Q: What surface of the target, protein yippee-like At3g55890 from Camellia sinensis, does the binder cover?

A: The modelled site is a patch of strands and adjoining loops, mixing nonpolar side chains with a few polar and charged ones. All structures and binding effects here are computed rather than measured, and reflect how a structure prediction model judges the interface.

Q: The target sequence is: MWDGREMLYPDTLMVTFNQTTAAHFFLCCQCSTLLVLVKDLMHLIPDIMINAGIFQNVVNVDVAGEAHYRAEDANVVTDVNCKGCRKLLGWKFVFVPVQTKEVQTGRFLLHLKKLLRWDINDEPVENA

The starting design, a 63-residue minibinder, is: SLSEDIREVKALSQQLVNSDDPEERARLISQIEEVLQRFKDNGNQHQADVFGKIFKFILRRLQ

In silico complex, binder last:
Amino acid sequence: MWDGREMLYPDTLMVTFNQTTAAHFFLCCQCSTLLVLVKDLMHLIPDIMINAGIFQNVVNVDVAGEAHYRAEDANVVTDVNCKGCRKLLGWKFVFVPVQTKEVQTGRFLLHLKKLLRWDINDEPVENA
Amino acid sequence: SLSEDIREVKALSQQLVNSDDPEERARLISQIEEVLQRFKDNGNQHQADVFGKIFKFILRRLQ
């Protein structure tokens, strides 16, 4: 029996989560595309001006290629857009030379105001 | 290819950050400089600039 995942094209990565589990999700605030599980939020950035989270295992996004890499502080990053509506969501840490528990190569910084939290067993709720 | 060079400079940079051996560091520095030069030689000046900034950051932390 399938666990709810679909086979993906080799050059297109589109992932659905198993909706039979009692899980909480973050969705794109604009188009409701499923982006990441709440459990994969690794760190909340305390700076009120940034208002972002560091996430792992983000799906259904387009990551800009190496032509668009930029340095932010000591890290190489690139823009991340929602695959459903193209809204700019934040960035991916392409390379983090001095990794911490929170900030690691391959993780994502997503702006919380661009996300909606949804519990599959409840109605969607506003992020706190 | 560009992607291969990016993978190489990321790996070398990570090894340099983690190295405590001065001779290993010198070898890694030389290897990173070679990759940065390949970026420039192959017309990838943007990547040379980005990874060059990271390389300078690493060198300052090793002092």

Taking that as the baseline, is Ile54→Tyr, in the binder's helix 3, an upgrade or a downgrade for binding?

A: A predicted downgrade, so Ile54 stays. The edit swaps a branched aliphatic group for a larger ring with a hydroxyl, but neither design docks reliably enough for contacts to explain the result.

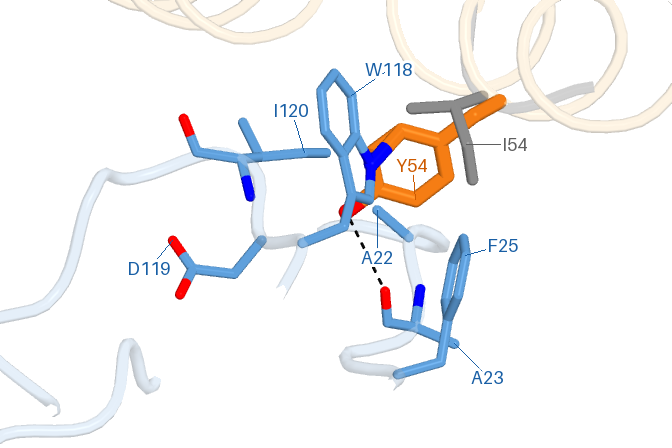
Ile54→Tyr, with the old binder laid onto the new pose, shows the old side chain in gray, the new in orange, and target residues including Phe25, Trp118 and Ile120 in blue. These views use one predicted model apiece and draw its polar contacts as dashes; only those that persist from model to model count as bonds in the text.

Q: If the Ile54→Leu variant were made, would it lose grip on the target?

A: No, its predicted grip stays about the same, and the baseline is unchanged. Leucine keeps isoleucine's size and nonpolar character, and the binder's placement remains uncertain.

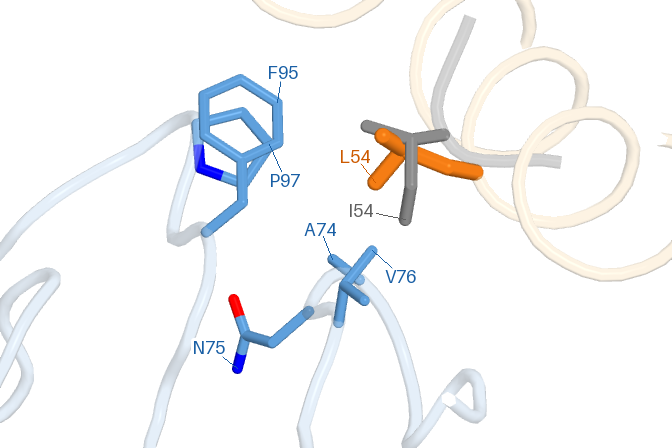
Ile54→Leu is shown with target Ala74, Asn75, Val76, Phe95 and Pro97.

Q: What does Ile58→Trp, also in helix 3, do to binding?

A: It impairs predicted binding and is dropped. Tryptophan is much bulkier, but with no dependable pose before or after, the cause is unclear.

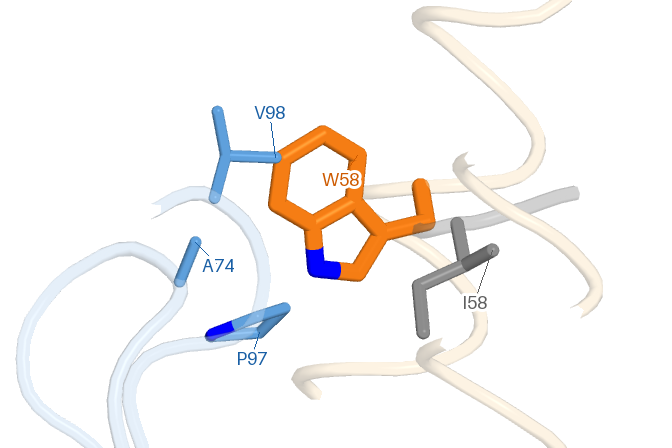
Ile58→Trp is shown with target Ala74, Pro97 and Val98.

Q: Is Gln14→Met, in helix 1, a step up or down?

A: A step down in the predictions, so Gln14 stays. Methionine gives up the amide's hydrogen-bonding ability, though neither design is placed firmly enough to show whether that matters.

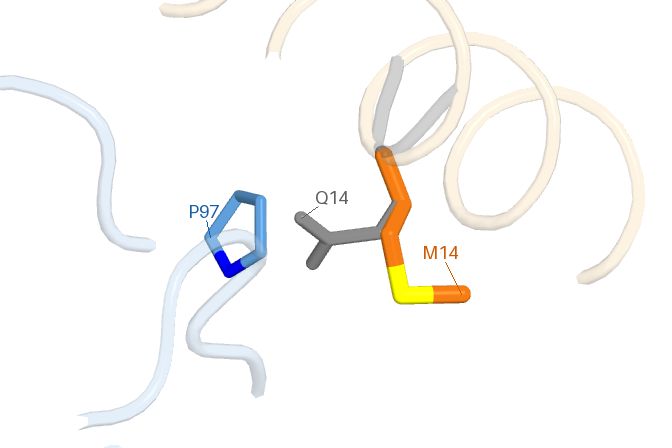
Gln14→Met is shown with target Pro97, the old binder laid onto the new pose.

Q: Would Phe57→Leu, in helix 3, loosen the binder's hold?

A: No, the modelled hold is about the same, and Phe57 is kept. Trading the ring for a smaller nonpolar group leaves the docking unresolved.

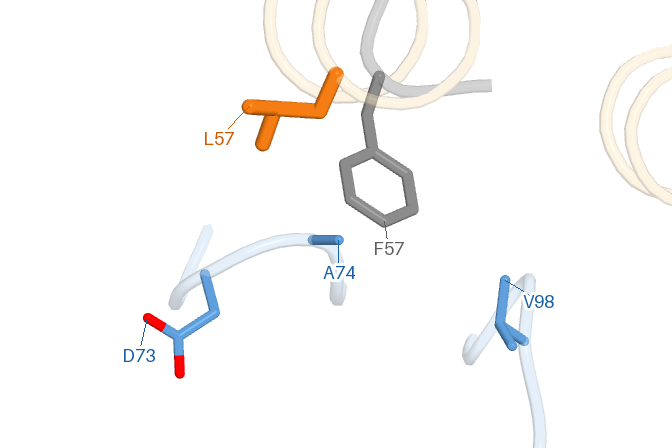
Phe57→Leu is shown with target Asp73, Ala74 and Val98.

Q: Explain what Gln47→His, in helix 3, does to binding.

A: It greatly enhances predicted binding, and this variant becomes the baseline. The binder now takes a well-defined pose, with its His47 hydrogen-bonded to the backbone of target Glu66, in a loop. Glutamine can also form hydrogen bonds, so the advantage may lie in how histidine's rigid ring positions its donor.

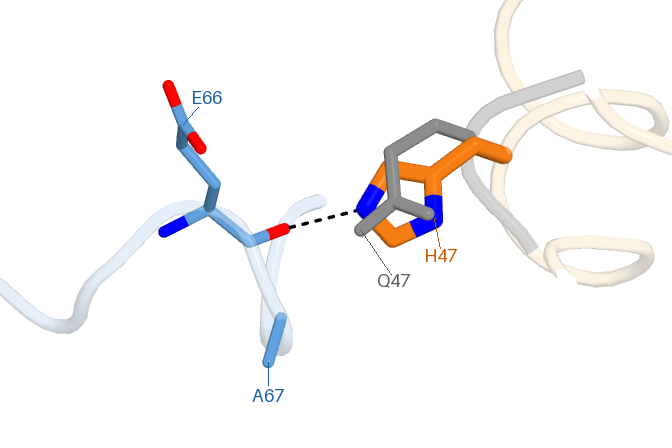
Gln47→His is shown with target Glu66 and Ala67.

Q: With His47 in place, is Ile6→Met, in helix 1, an upgrade or a downgrade?

A: A large predicted downgrade, and it is discarded. The binder's Ile6 rests against target Glu66 and Tyr69, whereas with methionine the pose becomes uncertain. A longer, more flexible chain may fit that spot poorly.

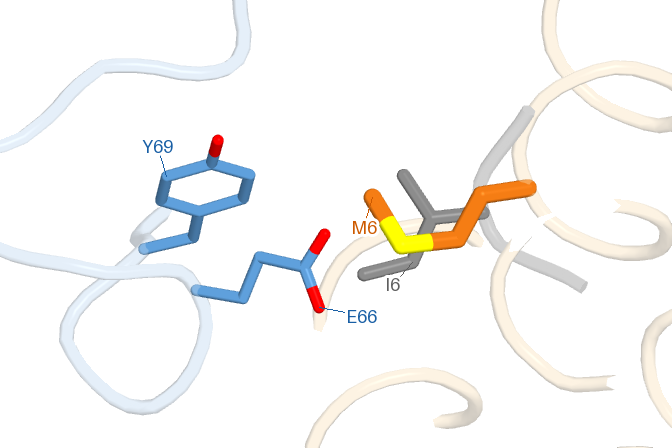
Ile6→Met is shown with target Glu66 and Tyr69.

Q: Would the Ile6→Val variant lose grip?

A: Yes, its predicted grip loosens sharply, so Ile6 stays. Valine, one carbon smaller, still touches target Glu66 but no longer reaches Tyr69. Together with methionine, this suggests the position needs both isoleucine's reach and its shape.

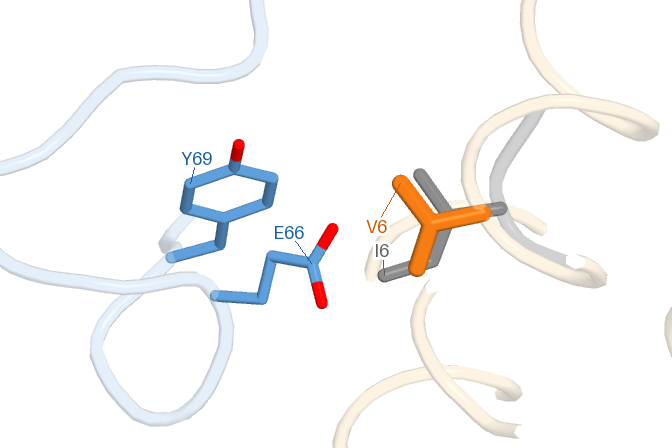
Ile6→Val is shown with target Glu66 and Tyr69.

Q: What does His47→Ala do to binding?

A: It severely impairs computed binding, and His47 is retained. Alanine loses the hydrogen bond to the target's Glu66 backbone and makes no lasting contact, while binder Ile6 loses touch with target Tyr69. Histidine may therefore help seat both helices against this loop.

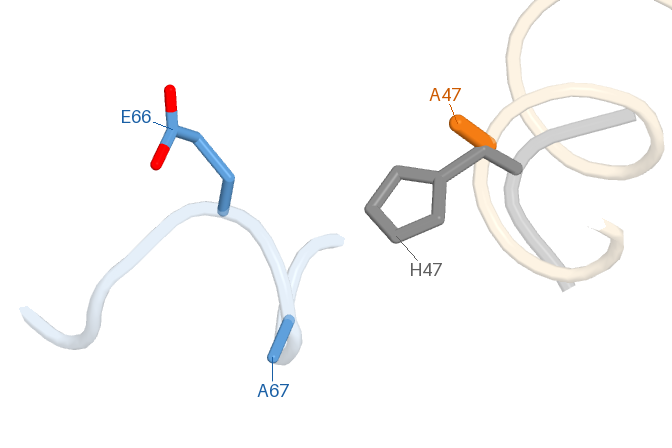
His47→Ala is shown with target Glu66 and Ala67.

Q: Is Val17→Tyr, in helix 1, a gain or a loss?

A: A large predicted loss, so Val17 remains. Valine only grazes target Pro97 and Val98. Tyrosine settles against Val98, but binder Arg61 loses its contact with that same residue, suggesting that the ring makes room for itself at another side chain's expense.

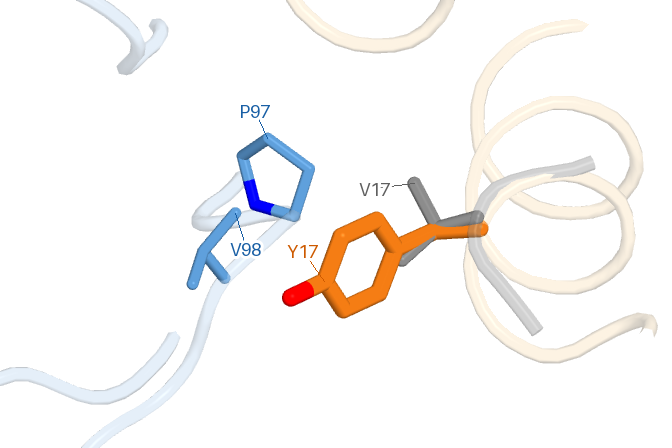
Val17→Tyr is shown with target Pro97 and Val98.

Q: Would Phe51→Tyr, in helix 3, weaken the hold?

A: Yes, the expected hold is far weaker, and the edit is dropped. The binder's Phe51 lies against Val76 on a target strand, while the variant has no reliable placement. The only addition is a hydroxyl, which may be hard to accommodate in a nonpolar contact.

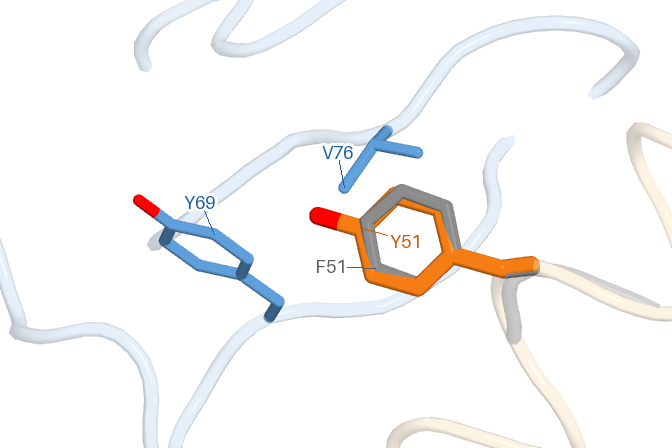
Phe51→Tyr is shown with target Tyr69 and Val76, the variant laid onto the earlier design's pose.

Q: Explain how Ser3→Asn, in helix 1, affects binding.

A: It strongly impairs predicted binding, so Ser3 stays. Serine hydrogen-bonds to target Glu66, and with asparagine the docking becomes doubtful. Asparagine is polar too, but its larger amide may not suit the spacing.

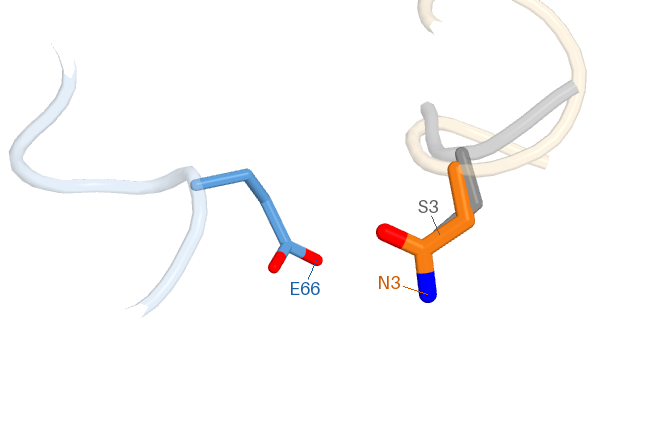
Ser3→Asn is shown with target Glu66.

Q: Is Ser3→Trp an upgrade or a downgrade?

A: A large modelled downgrade, also discarded. The hydroxyl that bonds to target Glu66 is gone, and no clear pose emerges. Both replacements point to a preference for a small hydrogen-bond donor here.

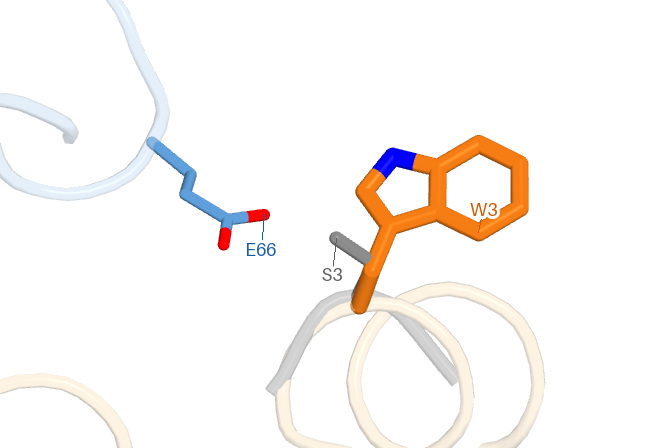
Ser3→Trp is shown with target Glu66.

Q: Would Ile54→Met cost the current baseline any grip?

A: Yes, its predicted grip loosens, and Ile54 is kept. In this baseline, isoleucine contacts target Ala74, Asn75, Val76, Phe95 and Pro97; methionine loses Asn75 and Val76. Binder Gln14 gains contact with target Phe95, but binder Phe57 parts from target Val98. A branched side chain may fill this spot better, which fits leucine's neutral result and tyrosine's loss, although those come from uncertain poses.

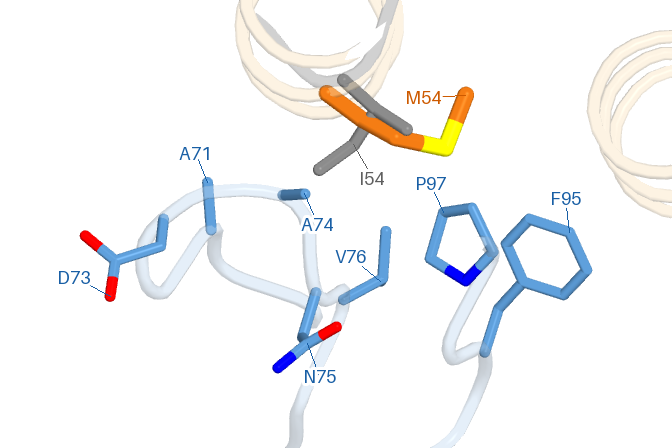
Ile54→Met is shown with target residues including Ala74, Asn75, Val76, Phe95 and Pro97.

Q: What does Phe55→Leu, in helix 3, do to binding?

A: It enhances predicted binding and joins His47 in the baseline. Neither side chain touches the target consistently, so contacts do not explain the gain. An effect on the binder's own packing is one possibility.

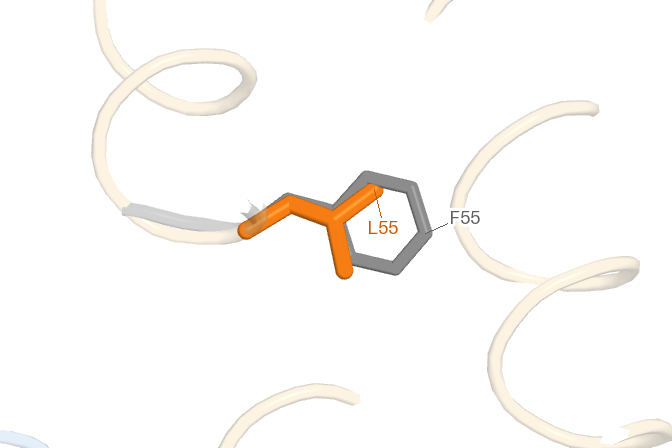
Phe55→Leu is shown with no target residue close enough to be drawn.

Q: Is Lys10→Met, in helix 1, a step up or down?

A: A large predicted step up, and it is carried forward. Lysine hydrogen-bonds to the backbone of target Val94 and leans on Phe95. Methionine gives up that bond but touches both target Tyr69 and Phe95, and an uncharged, nonpolar chain plausibly suits those rings better. Binder Leu2 also gains contact with target Glu66, and binder Gln14 with target Phe95.

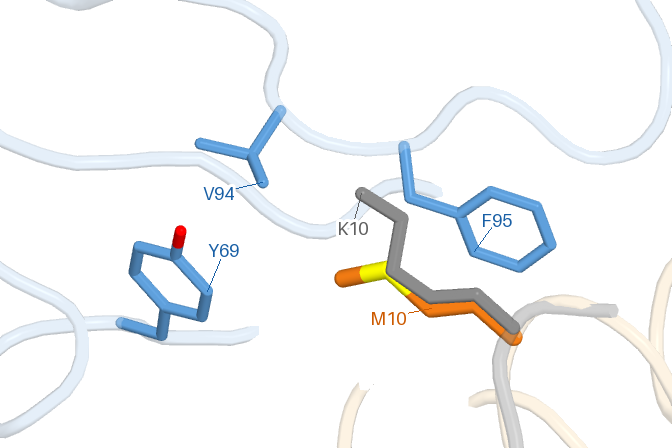
Lys10→Met is shown with target Tyr69, Val94 and Phe95.

Q: Which design is best overall?

A: The one combining Gln47→His, Phe55→Leu and Lys10→Met. Its predicted binding is far better than the starting design's, and its interface is modelled with confidence.

Its sequence is: SLSEDIREVMALSQQLVNSDDPEERARLISQIEEVLQRFKDNGNQHHADVFGKILKFILRRLQ

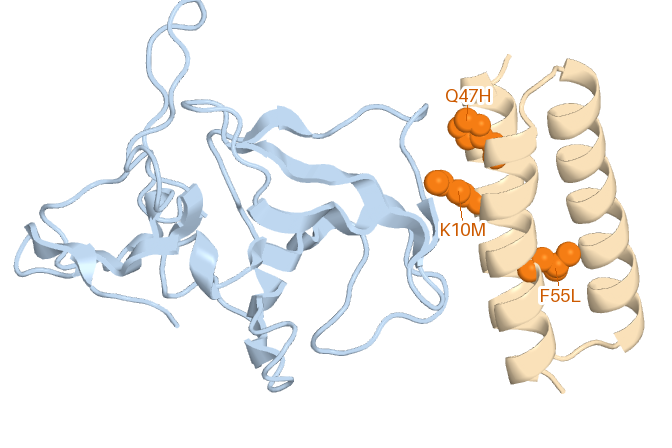
The whole final complex shows the target in pale blue and the binder in pale orange, with the side chains that differ from the start as orange spheres.

Q: What does this target want from a binder?

A: The predictions favor two helices that combine well-placed hydrogen bonds with closely fitted nonpolar packing. Around target Glu66, they favor a small serine at binder position 3 and a backbone-bonding histidine at 47. Binder His46 and Gln14 add bonds to the backbones of target Tyr69 and Pro97, respectively.

For packing, they favor isoleucine at 6 against target Glu66 and Tyr69, methionine at 10 against Tyr69 and Phe95, phenylalanine at 51 against Val76, and a branched aliphatic residue at 54 across Ala74 to Val76. Binder Val17, Ile58 and Arg61 cover the target loop at Pro97 and Val98. Leucine is preferred to phenylalanine at 55, despite making no steady contact.

The predictions argue against bulky rings at binder positions 3, 17, 54 and 58, with less structural support for the last two. They also warn against assuming that similar side chains are interchangeable: asparagine at 3, valine or methionine at 6, and tyrosine at 51 each carry a large predicted cost.